The binder covers a surface of the HK97 gp10 family phage protein from Caulobacteraceae where an exposed strand runs beside several helices. The helices offer mostly nonpolar side chains, while the strand and nearby loops mix nonpolar and charged ones. The binder is an 80-residue minibinder, and none of its versions has been made or assayed, so all structures and binding effects here are computed.

Target sequence: MAKVTLYDGVLARIAADAGERGLRGALGKAETILKEDILRRPGSGKIYGKHQASAPGEPPAPDTNNLRSNTNADPNIREEGDDLVGRVVANAGYAEALEKGTERMAPRPFLGLLATDHTDDLRQAFIEGARD

Starting binder, the first running best: DDDDKKKKKKSPPADLHFRMKLKDDDDFDYSLLMKIKRYEIDEDDDDLDKLKLKKDLDEYAIPLDGDKLNNIIRELAKKQ

This is the structural model for those sequences.
């Protein structure tokens, strides 16, 4: 691959800056979707008192808000090789087990739903950010 | 393995990777990928660890309209 250095020309610099703004837009949208939609969906699984858990394949049903409040976009954009990279982090100890499941628990994906169900939203937010 | 120790629990990240490459005529090709790290698991686990390693990273393309993005960039350049 012929690598274009991002600093060789005015147009390349403008493109890289627009790309960074786009990335920030997509990350913000991803965080909003996770906090305000995916991690607020009521479950359709087993009922425990007044709480209905998620069914296999559904995102985790809300219970204590710990996962939702600890799922955040990292404000730092960094370079990795040829890429600009931004990150959404789920800082709850059980988040990996929820996303991929365990031997005793079917997956309750939530990060993966961004990629499967919300691609158009992320694309749009990227474009909006790039314009700014 | 389940008897020996609990698996380490780590925060799974979802990383967005943006890349641009020079194309002919001062246009660029772009890619935006979402990479999701499904787990990091101690490699001392059983045969199931090999299956888990195959799912260590998922990649999903977020298609960008390259012509539209190049037009946006050219309009931004006019404002410079």
């Amino acid at each position: 691959m012929a690598k274009v250095t991002l600093y060789d020309g005015v147009l390349a610099r403008i493109a890289a800056d627009a790309g960074e703004r786009g990335l920030r837009g997509a990350l913000g949208k991803a965080e909003t979707i996770l906090k305000e939609d995916i991690l607020r969906r009521p479950g359709s699984g087993k009922i425990y008192g007044k709480h209905q858990a998620s069914a296999p394949g559904e995102p985790p049903a809300p219970d204590t808000n710990n996962l939702r409040s600890n799922t955040n976009a990292d404000p730092n954009i960094r370079e990795e090789g040829d890429d600009l990279v931004g990150r959404v982090v789920a800082n709850a100890g059980y988040a990996e087990a929820l996303e991929k499941g365990t031997e005793r628990m079917a997956p309750r994906p939530f990060l993966g739903l961004l990629a499967t169900d919300h691609t158009d939203d992320l694309r749009q937010a990227f474009i909006e950010g790039a314009r700014d | 393995d389940d008897d020996d120790k609990k698996k380490k629990k780590k925060s799974p990240p979802a990383d967005l990777h943006f890349r641009m490459k020079l194309k002919d005529d001062d246009d660029f090709d772009y890619s935006l990928l979402m990479k999701i790290k499904r787990y990091e698991i101690d490699e001392d686990d059983d045969d199931l660890d090999k299956l888990k390693l195959k799912k260590d990273l998922d990649e999903y393309a977020i298609p960008l309209d390259g012509d539209k993005l190049n037009n946006i960039i050219r309009e931004l350049a006019k404002k410079q």

## Mutant 1

What does valine in place of Pro13, in the binder's first strand, do?

Result: It is predicted to boost binding. Proline touches the target's Arg87, whereas valine reaches both Arg87 and Val89. Valine's branched side chain suits a strand, which may help it sit against the target's own. Binder Lys37 and Arg38 also gain salt bridges to target Glu80 and Glu96, respectively. This mutant becomes the running best.

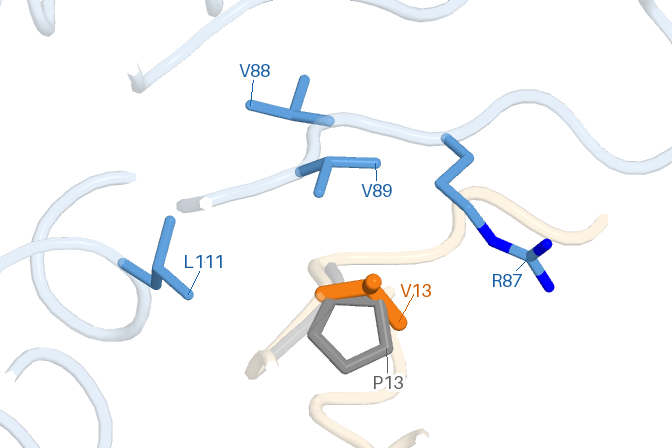
Valine in place of Pro13 near target Arg87 and Val89, with the old side chain gray, the new one orange and target residues blue. Here and below, any dashes link polar atoms that lie close in one sampled model; the discussion ignores those that don't recur across predictions.

## Mutant 2

How does the binder fare with glutamate in place of Asp58, in its third strand, and lysine in place of Ile62, in a loop?

Result: The predicted loss is large. Asp58 forms a salt bridge with target Lys100 and Ile62 rests against target Leu122, but neither replacement holds a steady contact. Losing the ion pair, putting a charge by a nonpolar patch, or both could be responsible. The pair is dropped.

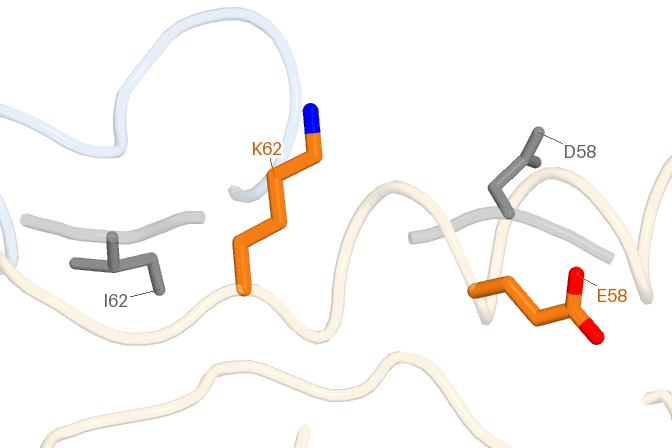
Glutamate in place of Asp58 and lysine in place of Ile62, with the old binder overlaid on the new pose and no target residue near enough to draw.

## Mutant 3

What follows from aspartate in place of Ser11, in the first strand, and phenylalanine in place of Leu32, in the second?

Result: Predicted binding is weaker, so neither is kept. Aspartate gives up serine's hydrogen bond to the backbone of target Ala90 and lies against Val89, Ala90 and Asn91. Phenylalanine keeps leucine's contact with target Phe126 and adds Leu23 and Ala26, while binder Phe18 loses Leu23. Crowding is plausible, though this mutant cannot separate the two changes.

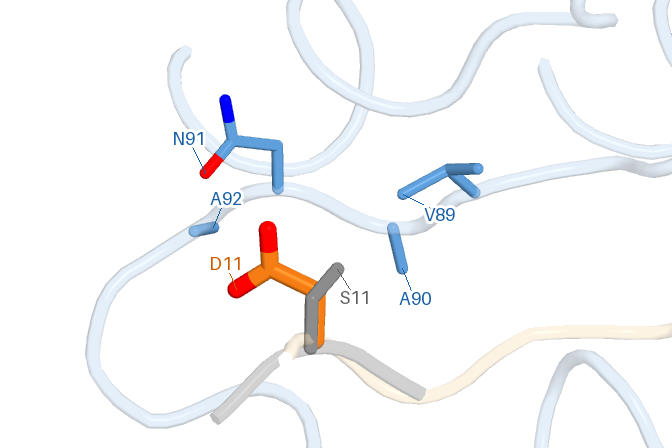
Aspartate in place of Ser11, with target Val89, Ala90, Asn91 and Ala92.

## Mutant 4

Does threonine in place of Ile73, in the binder's helix, matter?

Result: The change is predicted to be harmless, with no gain either. Threonine retains isoleucine's contacts with target Leu11 and Ala15 and adds Ile14. Its similar branching may be enough here despite the hydroxyl. The running best stands.

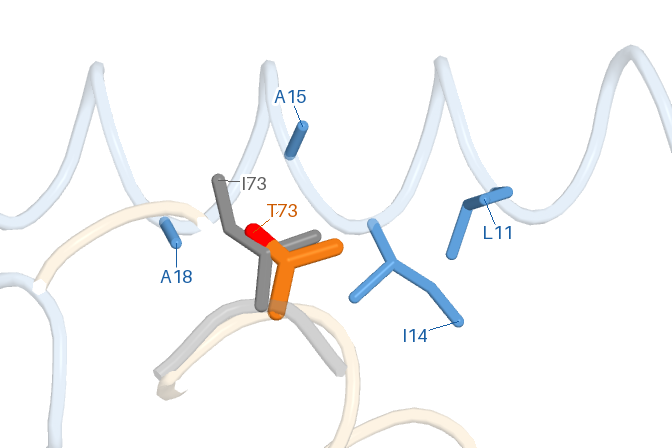
Threonine in place of Ile73, with target Leu11, Ile14, Ala15 and Ala18.

## Mutant 5

What about serine in place of Leu51, in a binder loop?

Result: Predicted binding stays about level. Neither residue touches the target steadily, which probably explains why a small polar side chain serves as well. Leucine stays.

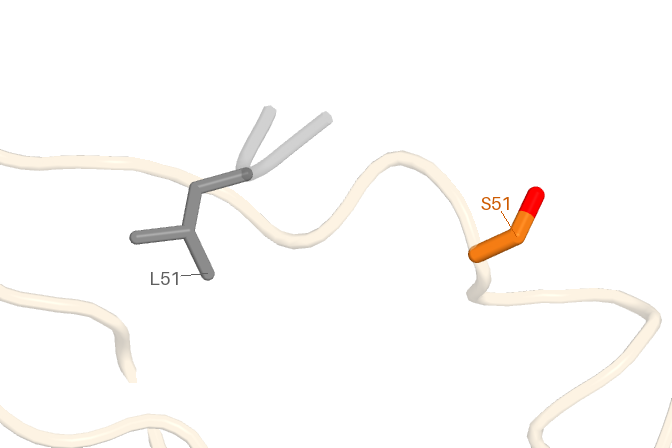
Serine in place of Leu51, with the old binder overlaid on the new pose and no target residue within drawing range.

## Mutant 6

What is the effect of tryptophan in place of Leu57, in the third strand?

Result: It is expected neither to help nor to hurt. Leucine leans on target Glu96, while the larger ring finds no lasting partner, so that contact seems to matter little. The change is not adopted.

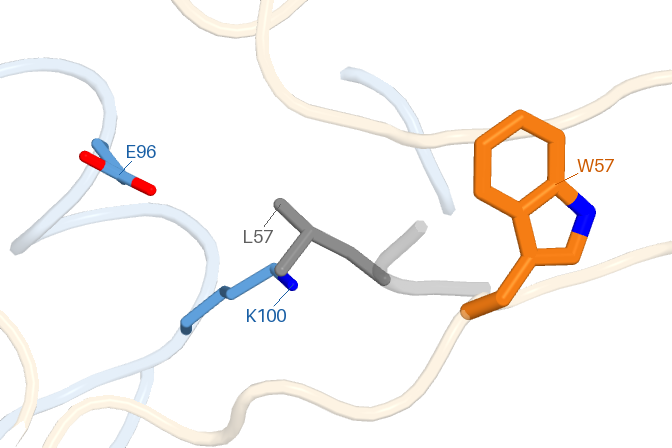
Tryptophan in place of Leu57, with target Glu96 and Lys100.

## Mutant 7

What happens with lysine in place of Arg19, in the first strand, and arginine in place of Lys68, in the helix?

Result: There is no clear predicted difference. Lys19 preserves the salt bridge to target Asp83, though it no longer nestles against Asp82 and Asp83. Arg68, like lysine, touches target Ile127 and sits near the like charge of Arg131. Both changes conserve charge, and neither is carried forward.

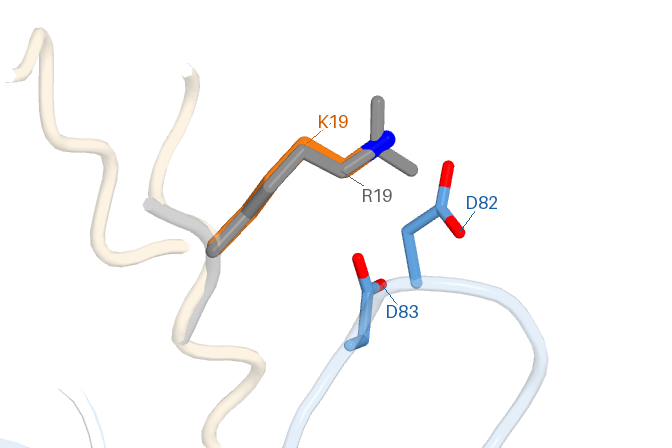
Lysine in place of Arg19, with target Asp82 and Asp83.

## Mutant 8

How do isoleucine in place of Val13, in the first strand, and aspartate in place of Leu51, in a loop, compare with the running best?

Result: Predicted binding is much the same. Isoleucine, branched like valine, meets the same target residues, Arg87 and Val89, and position 51 still has no stable contact. The running best is unchanged.

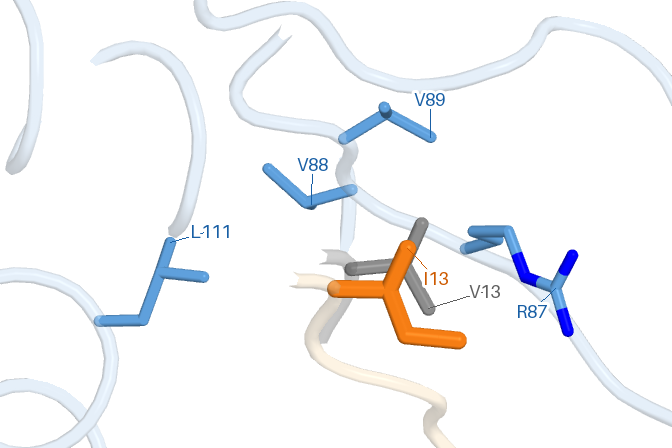
Isoleucine in place of Val13, with target Arg87, Val88, Val89 and Leu111.

## Mutant 9

What comes of arginine in place of His17, in the first strand, and tyrosine in place of Phe28, in the second?

Result: The pair is predicted to diminish binding and is set aside. Arginine trades histidine's hydrogen bond to target Asp83 for salt bridges with Glu80 and Asp83, while binder Lys37 loses its bridge to Glu80. Of phenylalanine's target partners, Leu11, Ala12 and Ala15, tyrosine retains only Ala12. Its hydroxyl may suit that nonpolar helix face poorly, but either change could be at fault.

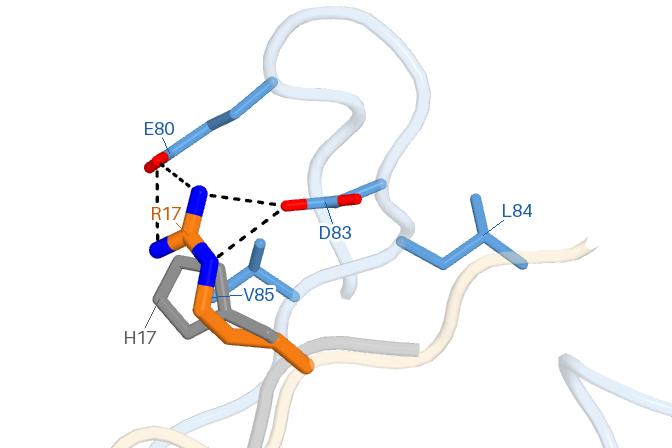
Arginine in place of His17, with target Glu80, Asp83, Leu84 and Val85.

## Mutant 10

What does asparagine in place of Arg19, in the first strand, do?

Result: The predicted effect is neutral. Hydrogen bonds to target Asp83 and the backbone of Asp82 replace the salt bridge to Asp83. Taken with the lysine mutant, this suggests that a hydrogen-bond donor suffices, charged or not. Arginine remains.

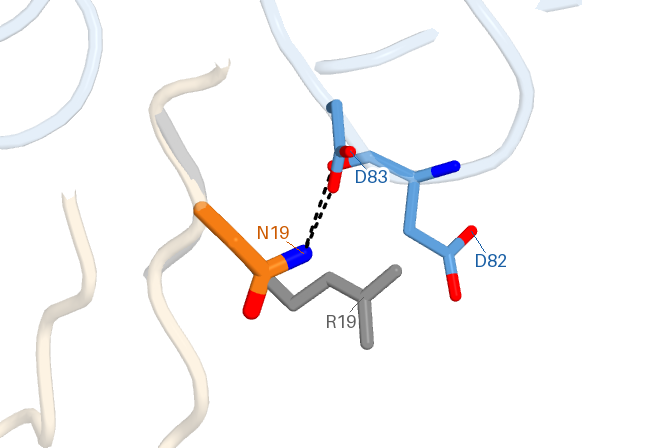
Asparagine in place of Arg19, with target Asp82 and Asp83.

## Mutant 11

How does lysine in place of Tyr60, in the third strand, fare?

Result: It is predicted to be harmless but no improvement. Tyrosine covers target Gly112, Ala115 and Thr116, and lysine only Ala115. Binder Asp58 also loses its salt bridge to target Lys100, hinting that this bridge is dispensable. Tyrosine is retained.

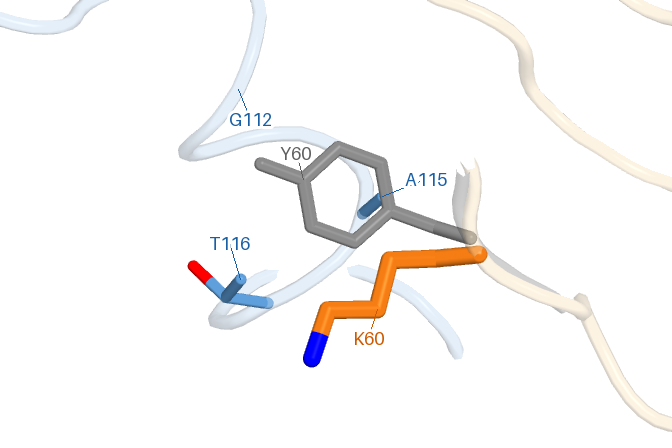
Lysine in place of Tyr60, with target Gly112, Ala115 and Thr116.

## Mutant 12

What follows from aspartate in place of Ser11, in the first strand, with methionine in place of Leu69, in the helix?

Result: No real gain or loss is predicted, and neither is kept. Asp11 again forfeits the hydrogen bond to target Ala90. Methionine, nonpolar and flexible, keeps leucine's contact with target Phe126 and adds Ile127. This points to Phe32 as the likelier problem in mutant 3, unless methionine is offsetting a cost of aspartate.

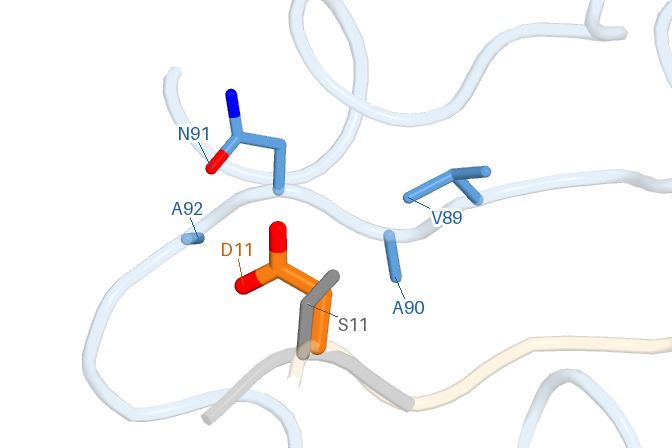
Aspartate in place of Ser11, beside target Val89, Ala90 and Asn91.

## Mutant 13

What is the effect of phenylalanine in place of Leu16, in the first strand?

Result: Predicted binding barely moves. Leucine contacts target Leu23, Ala26 and Leu27, whereas the ring meets Leu27, Ala30 and Leu122. The backbone hydrogen bond to target Gly86 persists, and one set of nonpolar contacts apparently substitutes for the other. Leucine stays.

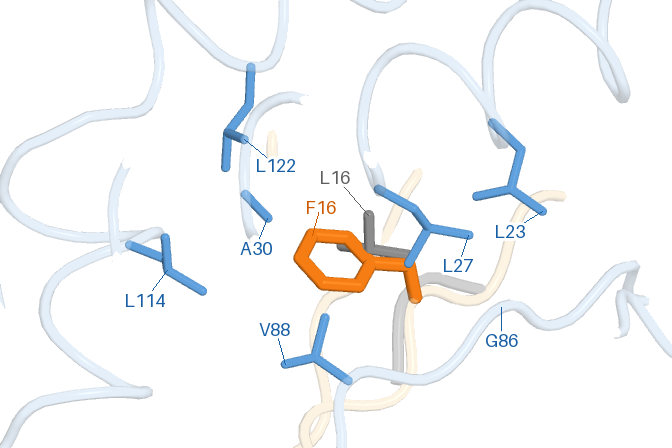
Phenylalanine in place of Leu16, with target Leu23, Leu27, Ala30, Gly86 and Leu122.

## Mutant 14

What happens with asparagine in place of Leu32, in the second strand?

Result: This is expected to hurt badly, and it is discarded. Leucine sits against target Phe126, but the mutant cannot be placed reliably on the target, so its contacts are unknown. A polar amide probably suits this nonpolar site poorly, and it might also unsettle the binder's fold.

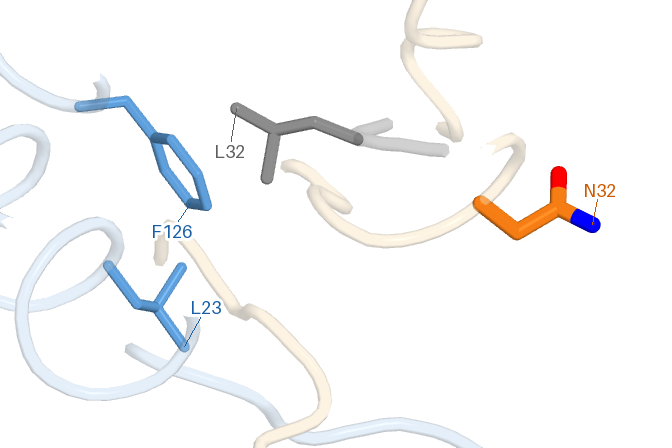
Asparagine in place of Leu32, overlaid on the earlier design's pose, with target Leu23 and Phe126.

## Mutant 15

What about glutamine in place of Phe18, in the first strand, and valine in place of Ile62, in a loop?

Result: Predicted binding is far weaker, and no trustworthy pose emerges. In the running best, Phe18 lies against target Gly19, Leu23 and Phe126, and Ile62 against Leu122. Exchanging the ring for an amide is the more drastic change, but both mutants altered at position 62 fare very poorly, so blame is uncertain. Neither change is kept.

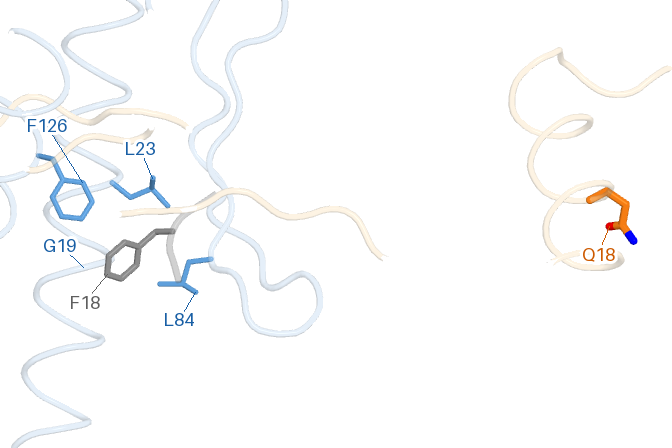
Glutamine in place of Phe18, overlaid on the earlier design's pose, with target Gly19, Leu23, Leu84 and Phe126.

## Mutant 16

How does the binder fare with arginine in place of Lys9, in the first strand, and arginine in place of Lys37, in the second?

Result: The pair brings a predicted gain and becomes the running best. Arg9 keeps the hydrogen bond to target Asn91. Arg37 keeps the salt bridge to target Glu80 without lysine's closeness to the positive Arg87, and binder Asp49 gains a hydrogen bond to target Asn76. Reduced repulsion may contribute, but neither arginine can be credited alone.

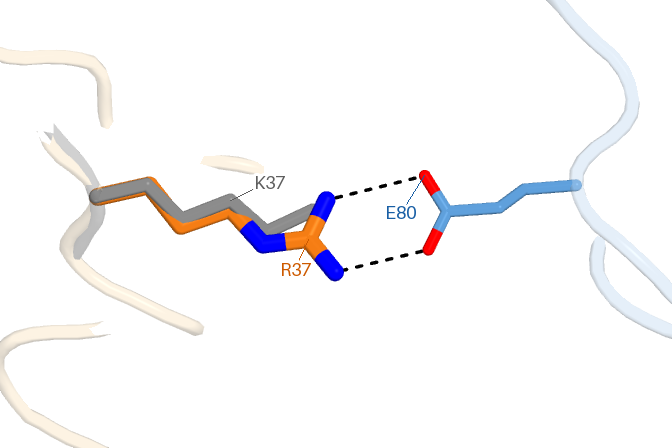
Arginine in place of Lys37, with target Glu80.

## Mutant 17

What comes of tyrosine in place of Leu69 and serine in place of Ile72, both in the helix?

Result: Together they are predicted to be harmful, and both are dropped. Tyrosine keeps leucine's contacts with target Phe126 and Ile127, adding Ala130 and a hydrogen bond to the Gly19 backbone. Serine loses isoleucine's hold on target Ile127 and Arg131. The lost packing may outweigh the additions, or the ring may itself fit poorly.

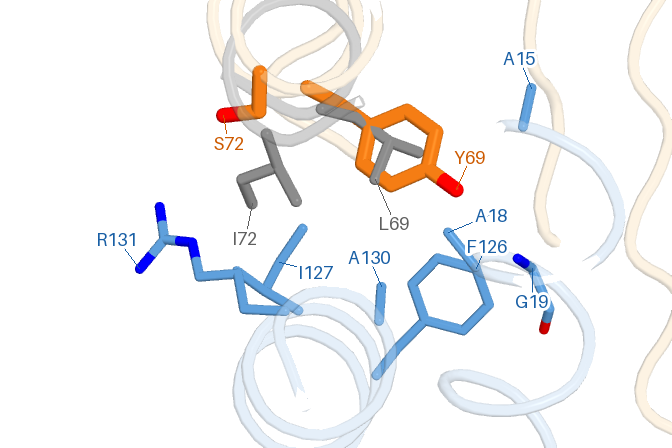
Tyrosine in place of Leu69 and serine in place of Ile72, with target Gly19, Phe126, Ile127, Ala130 and Arg131.

## Mutant 18

What does histidine in place of Ala14, in the first strand, do?

Result: It is predicted to diminish binding, so alanine stays. The backbone hydrogen bond to target Val88 survives, but the side chain's contact shifts from Leu111 to Leu114. Binder Ser11 loses its bond to target Ala90, and binder Leu16 its contact with target Leu23. A bulky, polar ring seems to disturb this snug nonpolar site.

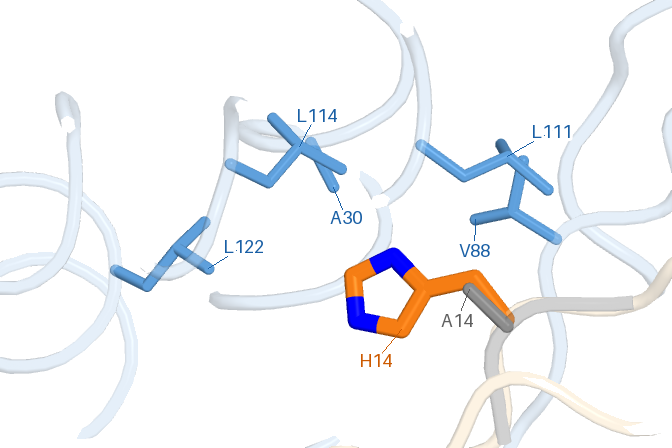
Histidine in place of Ala14, with target Ala30, Val88, Leu111, Leu114 and Leu122.

## What the target wants

The best design overall is mutant 16, which carries Arg9, Val13 and Arg37 and is predicted to bind more strongly than the starting binder.

Its sequence: DDDDKKKKRKSPVADLHFRMKLKDDDDFDYSLLMKIRRYEIDEDDDDLDKLKLKKDLDEYAIPLDGDKLNNIIRELAKKQ

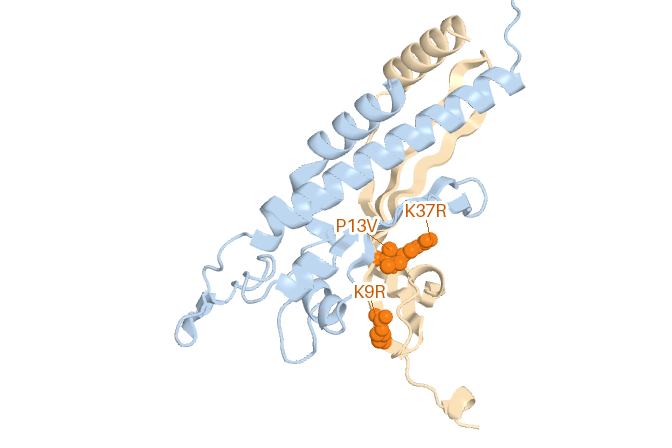
The whole final complex, with the target pale blue, the binder pale orange and the side chains that differ from the start as orange spheres.

The predictions favor a binder strand paired with the target's, through backbone hydrogen bonds from binder positions 14, 16 and 18 to target Val88, Gly86 and Leu84. Along it, they favor a branched nonpolar residue at 13, a small one at 14, and leucine or phenylalanine at 16. Binder Leu32 against target Phe126 is the best-supported nonpolar anchor. Binder Phe18, Phe28, Ile62 and Ile72 also look worth preserving, though each is changed only alongside another position.

Among the binder's polar contacts, the predictions favor arginines at 9 and 37 together, facing target Asn91 and Glu80, and accept any of the hydrogen-bond donors tried at 19. Positions 51, 57, 60 and 73 tolerate the changes tried. The predictions argue against bulk at 14, a polar side chain or probably an aromatic ring at 32, and, less certainly, polar replacements for the other residues that cover the target's helices at 18, 28, 62 and 72.